Designing a minibinder against ParB from Prevotella intermedia

The target is the chromosome partitioning protein ParB, or possibly one domain of it: MRKNNSIKKQEQGINQRDYIPNLSQTNSYLRGGKIWKAETLWKFAKKKQYPVKDLPLWSINIQDLPWRVGTLREFISECAAVHDSDLQYPIVLDDYGNVADGLHRIAKAFLLKKKSIKAIRLLEMPKEDDFVK

The starting binder has 93 residues: SDEEDEEEREFFFKHMLREIDLFKNMAEILLPGASAESIKKQLRKLRDEVKKLKKKSSSSDDVDPRIDRLLRKFKRIIKEFFRELRKLREASN

In silico complex, binder last:
């Protein structure tokens, strides 16, 4: 009884941890020894008012394994993240055009056989939040 | 617990087939024909193995090692997919 209501709420709701710019430290972008939280990238893009564009999926530079599948628990977690992602929120590309946020949204777009995805391209990087130790 | 194990198995079978479809779509869009067909063939074989295991899981308690083996095969296919994608990008400079 109570399990069914949880599933319906997930389908209609946006997962605020991964897909709405919010306070989550588990979503970080690492480049060149620097670390940016997804929240920092989103706040910066909003402040700069970068345009949202529809980019063809074939044009997106996916350079690494988008998620880990080492254990069953990791596999389940990644699958849930893809299913819970919300394509109304654009992905974020860094100033080189690499994906800085939104790998699970990209995966969902491919799964749904979309031809394009909403994206914001940063023209510069904001100040990093931390450094790789 | 038996309940947690059954929940994980149901999750695996539901999502593994979807993840296989995800990488089939990615290969079709991102890789040239021969590379795409090689990846898709391996994914098709994995899909068959997943379906066989799903059929047996109702009669067997020893499913977790077989699931782990399928996940390792999937990881290998994913690594090959990104290796082929890197080759394409290096050729195009």
């Amino acid at each position: 009884m109570r399990k069914n209501n949880s599933i319906k709420k997930q389908e209609q709701g946006i997962n605020q941890r991964d897909y709405i710019p919010n306070l989550s430290q588990t979503n970080s972008y690492l480049r060149g020894g620097k670390i940016w939280k997804a929240e920092t990238l989103w706040k910066f893009a909003k402040k700069k008012q970068y345009p949202v564009k529809d980019l063809p999926l074939w044009s997106i530079n996916i350079q690494d394994l988008p998620w880990r599948v080492g254990t069953l628990r990791e596999f389940i977690s990644e699958c849930a993240a893809v299913h819970d992602s919300d394509l109304q929120y654009p992905i974020v590309l860094d100033d080189y055009g690499n994906v800085a946020d939104g790998l699970h949204r990209i995966a969902k777009a491919f799964l749904l056989k979309k031809k394009s995805i909403k994206a914001i391209r940063l023209l510069e990087m904001p100040k990093e939040d931390d450094f790789v130790k | 617990s038996d309940e947690e194990d059954e929940e994980e198995r149901e999750f695996f079978f539901k999502h593994m087939l979807r993840e296989i479809d995800l990488f089939k779509n990615m290969a079709e869009i991102l890789l040239p024909g021969a590379s795409a067909e090689s990846i898709k063939k391996q994914l098709r074989k994995l899909r068959d193995e997943v379906k066989k295991l799903k059929k047996k899981s109702s009669s067997s308690d020893d499913v977790d090692p077989r699931i782990d083996r399928l996940l390792r095969k999937f990881k290998r296919i994913i690594k090959e997919f990104f290796r082929e994608l890197r080759k394409l990008r290096e050729a195009s400079n």

The binder's first helix lies along a largely nonpolar helical surface of the target, including L72, F75, I76, C79, H83, F110 and L111. Its third helix also meets target L72 and F75, and reaches the loop around I62. All structures and outcomes here are computational predictions, plausible estimates rather than measured results. Each mutant is made from, and compared with, the best design so far, called the reference.

1. Problem: How does the mutant M16L, N25R, I78E fare? Solution: The calculation strongly disfavors it. In the reference, binder M16 packs on target F75, N25 hydrogen-bonds to the target's F110 backbone, and I78 grazes target V69. The mutant cannot be placed reliably, so no single change can be blamed.

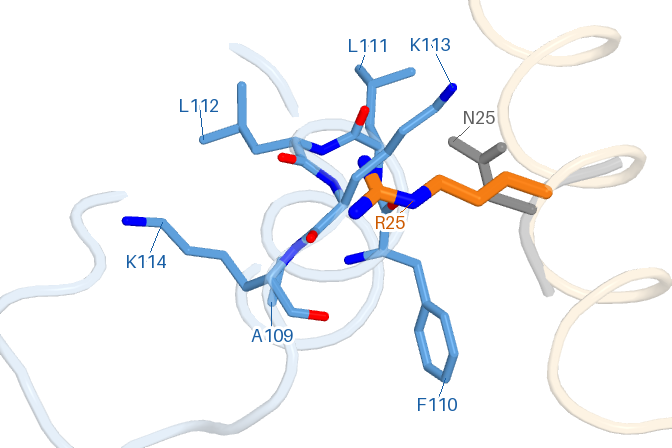
N25R near target F110 and K113, overlaid on the earlier pose, with the old side chain gray, the new one orange and target residues blue. In every panel, a dashed line is a polar contact in that particular model; the description keeps to bonds found in a majority of the models.

2. Problem: What do H15T and M16I do? Solution: The modelled interface deteriorates sharply, leaving no dependable pose. Both original residues rest on target F75, and binder H15 also reaches target C79 and H83. The beta-branched replacements may reach less far and suit a helix less well.

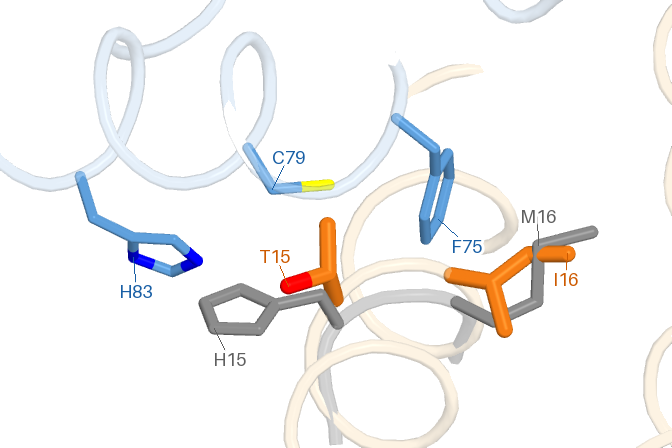
H15T and M16I, overlaid on the earlier pose beside target F75, C79 and H83.

3. Problem: What follows from L22Y with F23M? Solution: The pair is predicted to destabilize the complex greatly. Binder L22 nestles among target W67, A107, F110 and L111, while F23 lies on that same tryptophan. Tyrosine may be too bulky here, though no clear binding mode emerges to confirm it.

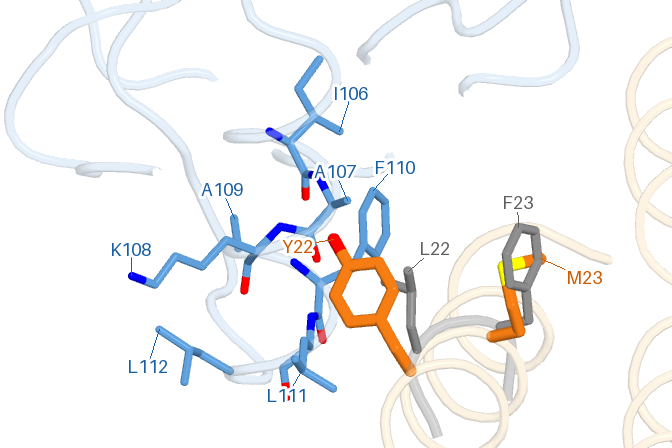
L22Y and F23M, overlaid on the earlier pose near target A107, F110 and L111.

4. Problem: How do E19Q and R86N compare with the start? Solution: The modelled interface improves, and this mutant becomes the reference. Binder Q19 keeps the glutamate's packing on target F75 and C79, perhaps benefiting from having no charge against nonpolar neighbors. N86 brushes target D64, where arginine had no lasting contact. Neither change is tested alone.

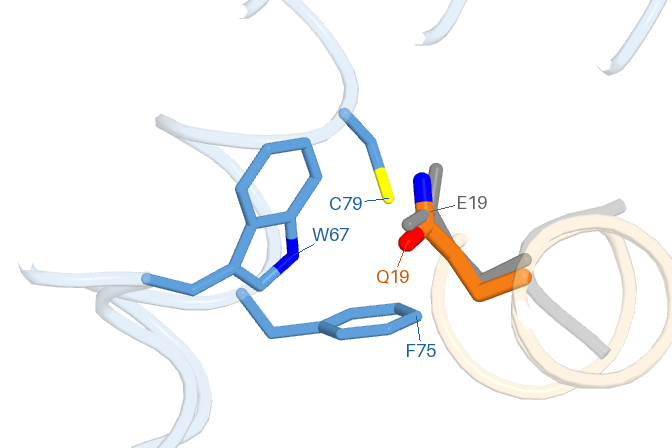
E19Q beside target W67, F75 and C79.

5. Problem: What is the effect of L30V and R89K? Solution: They are disfavored by the calculation. The shorter binder V30 still touches target F110 but loses W58, while K89 trades packing on target Q63 for a hydrogen bond to N61. Contacts shift elsewhere too, so the lost tryptophan packing is only one possible cause.

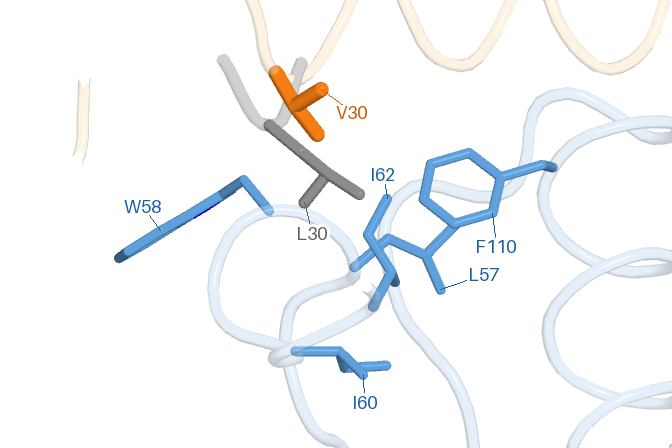
L30V with target L57, W58 and F110.

6. Problem: What happens with L71F and F82W? Solution: Together they are predicted to destabilize the complex. Binder F71 keeps the leucine's partners, and W82 adds target L65 to its loop contacts. However, binder F11 loses target C79 and H15 loses target F75, suggesting that the added bulk shifts the first helix.

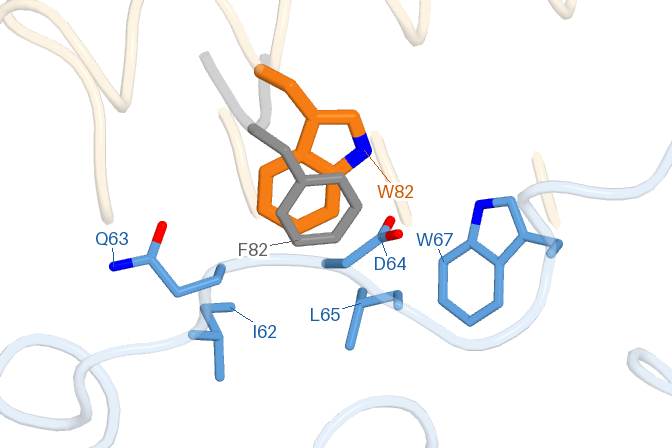
F82W against target I62, Q63, D64 and L65.

7. Problem: Where do H15Y and N25Y lead? Solution: The calculation favors them, and both are carried forward. Binder Y15 extends the histidine's packing from target F75 and C79 to I76 and A80. Where N25 made only glancing contact, Y25 packs on target F110 and K113 and hydrogen-bonds to the K114 backbone. Either ring may help by covering more nonpolar surface.

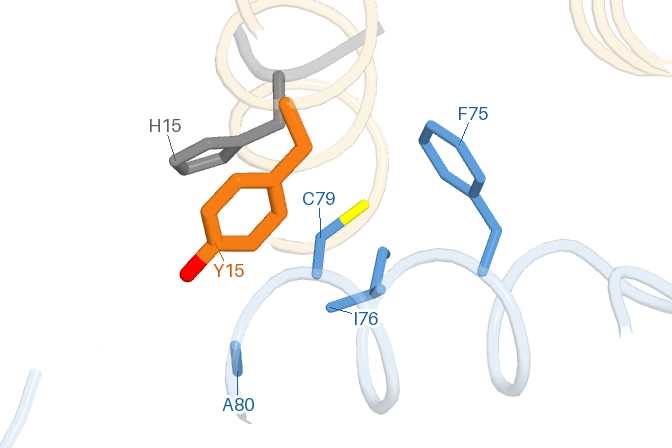
H15Y among target F75, I76, C79 and A80.

8. Problem: How does F12V, Y15H, K75I perform? Solution: Its modelled interface deteriorates badly. Binder V12 exchanges target F75 for I76, and H15 gives up target F75, I76 and A80 while gaining H83. Isoleucine at binder position 75 cannot make the lysine's hydrogen bonds to the target backbone at V69 and G70. Each loss could contribute.

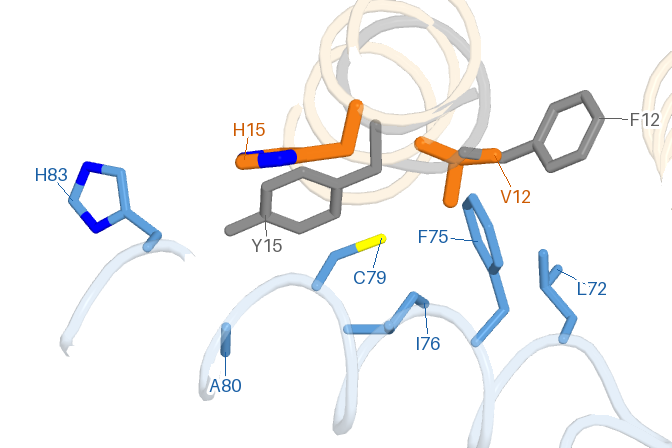
Y15H and F12V near target L72, F75, I76, C79 and H83.

9. Problem: What comes of L22F, K75V and R89H? Solution: This mutant is heavily disfavored by the calculation, and its placement is uncertain. It puts a ring where binder L22 meets target A107 and L111, which may cause crowding. It also replaces the long side chains that hydrogen-bond to target loops, K75 at V69 and G70, and R89 at N61 and I62.

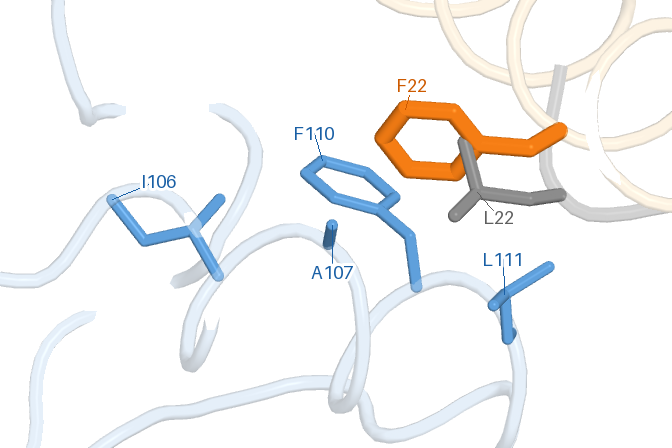
L22F beside target A107, F110 and L111.

10. Problem: What about F23A, F82W and R89L? Solution: They are predicted to destabilize the complex severely, and no trustworthy pose results. In the reference, binder F23 grazes target L65, F82 packs along I62 to L65, and R89 hydrogen-bonds to N61 and I62. Leucine cannot supply those bonds, but all three changes may disturb this loop.

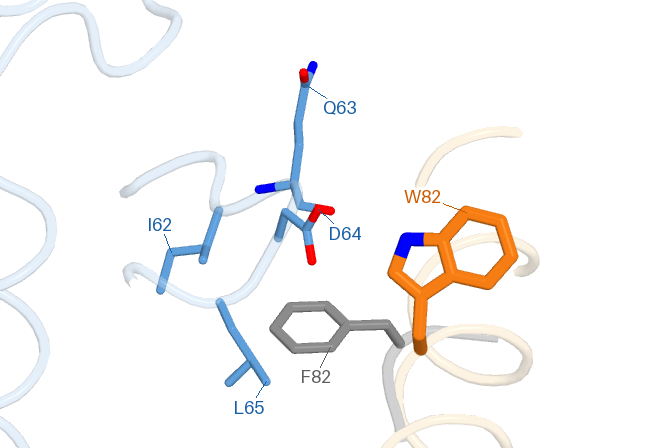
F82W, overlaid on the earlier pose along target I62 to L65.

11. Problem: How is Y15I, Q19L, L22S judged? Solution: The calculation disfavors it by a wide margin, finding no convincing arrangement. The original residues form a stripe covering target F75, C79, W67, A107 and L111. Losing the ring at binder position 15 and shrinking 22 to a polar serine plausibly leaves that stripe underfilled.

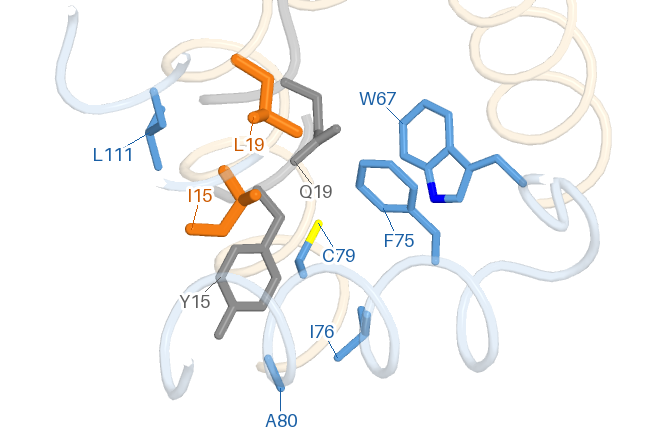
Y15I and Q19L near target W67, F75, I76 and C79.

12. Problem: What results from Y15I, Y25F and L71Q? Solution: The modelled interface deteriorates drastically, with no reliable placement. Binder Y15 again loses its ring, F25 lacks the hydroxyl that could bond to the target's K114 backbone, and polar glutamine replaces a leucine resting on target F75. Their separate costs are unknown.

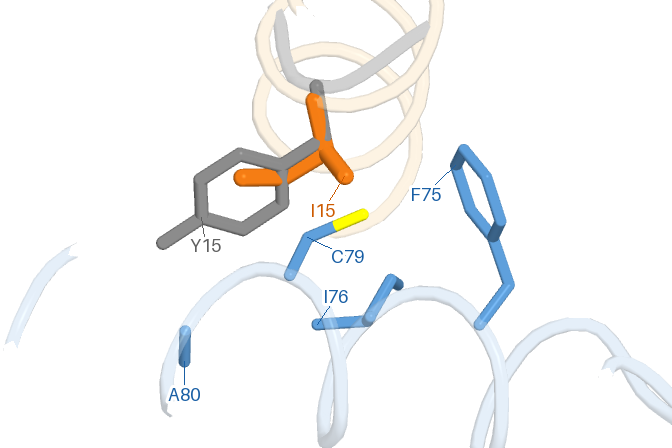
Y15I, overlaid on the earlier pose by target F75, I76, C79 and A80.

13. Problem: What do E8Q, Y15L and K75D bring? Solution: A large destabilization of the complex is predicted. Neutral binder Q8 loses the salt bridge to target R73, and L15 keeps target F75, I76 and C79 but misses A80. Binder D75, an acceptor, cannot donate the lysine's hydrogen bonds to the target backbone.

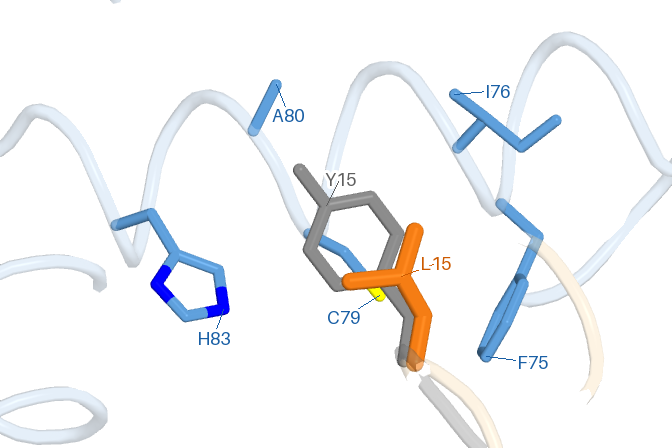
Y15L facing target F75, I76, C79, A80 and H83.

14. Problem: How do Q19F and I29T fare? Solution: The pair is strongly disfavored by the calculation. Binder F19 keeps target C79 and gains V82, but loses W67 and F75. T29 adds target W58 to the isoleucine's contact with F110. These exchanges do not readily explain so large a drop.

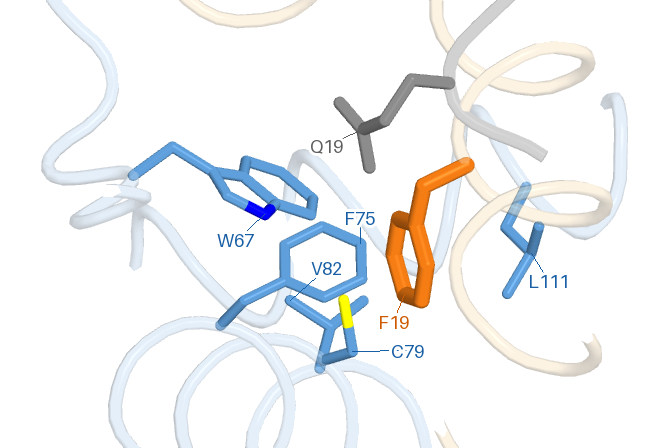
Q19F near target W67, F75, C79 and V82.

15. Problem: What if R18E accompanies Q19F and I29T? Solution: The modelled interface improves, making this the reference. Binder E18 hydrogen-bonds to target H83, as arginine did. F19 now packs on target W67 as well as C79 and V82, T29 touches W58 and F110, and Y15 gains H83. Only R18E separates this mutant from the previous one, so it accounts for the reversal in this background. Perhaps an acid suits the histidine and the lysine-rich target better.

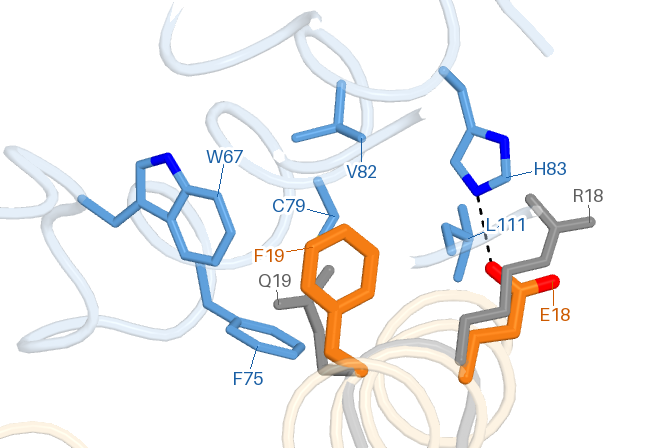
Q19F and R18E with target W67, C79, V82 and H83.

16. Problem: What is the effect of F81A and L85H? Solution: The modelled interface is essentially unchanged, and the reference stays. Neither residue at binder position 81 has a lasting target contact. H85 rests on target I62 more firmly than leucine did, while binder R89 loses its bond to that residue's backbone, perhaps offsetting the gain.

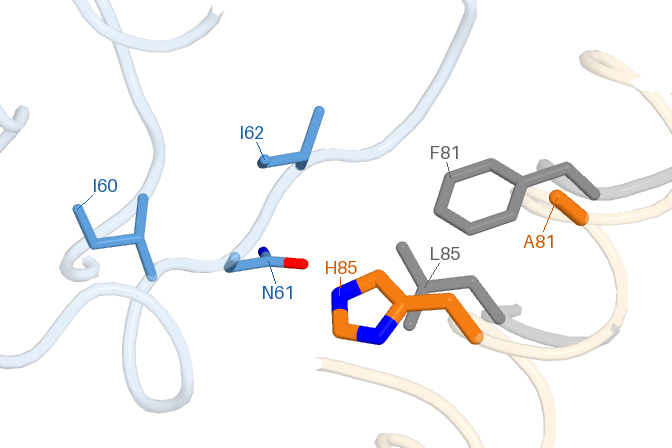
L85H and F81A near target I60, N61 and I62.

17. Problem: What happens with E8N and E18N? Solution: They are predicted to destabilize the complex. Binder N8 still packs on target L72 and I76 but loses the R73 salt bridge, which binder E4 takes up. N18 loses the hydrogen bond to target H83. Shorter, neutral side chains apparently serve these partners less well.

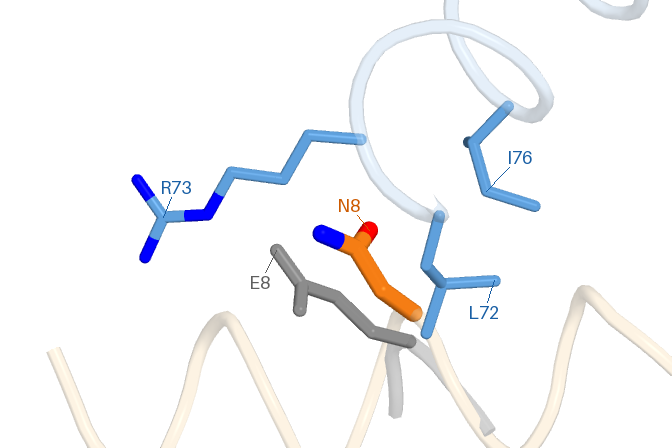
E8N beside target L72, R73 and I76.

The best design is mutant 15, far ahead of the start in the calculation and with a confidently predicted interface. It carries H15Y, R18E, E19F, N25Y, I29T and R86N: SDEEDEEEREFFFKYMLEFIDLFKYMAETLLPGASAESIKKQLRKLRDEVKKLKKKSSSSDDVDPRIDRLLRKFKRIIKEFFRELNKLREASN

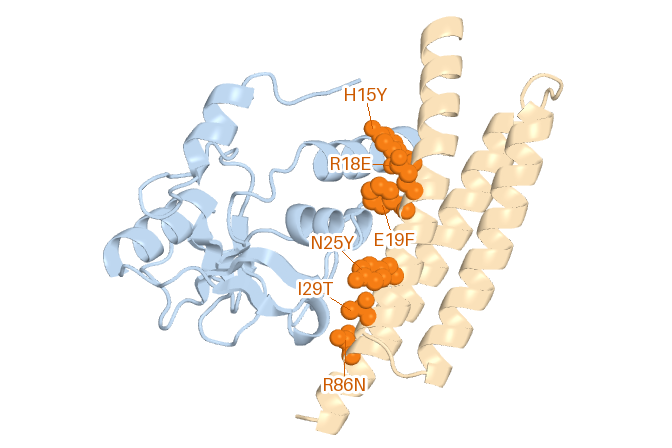
The whole final complex, with the target pale blue, the binder pale orange and the changed side chains as orange spheres.

What does this target want? The predictions favor a nonpolar stripe on the binder's first helix: F12, Y15 and M16 around target F75, L22 against A107 and L111, and Y25, M26 and L30 around F110. Phenylalanine at binder position 19, tested alongside T29, is favored only with E18. On the third helix, L71 covers target L72 and F75, and F82 lies along the I62 loop.

At the edges, the predictions favor binder glutamates at 8 and 18, facing target R73 and H83, and long basic side chains at 75 and 89, facing the loops. They argue against smaller residues at 15, rings or serine at 22, tryptophan at 82 and removing those edge charges, although each of these warnings comes from mutants with several changes.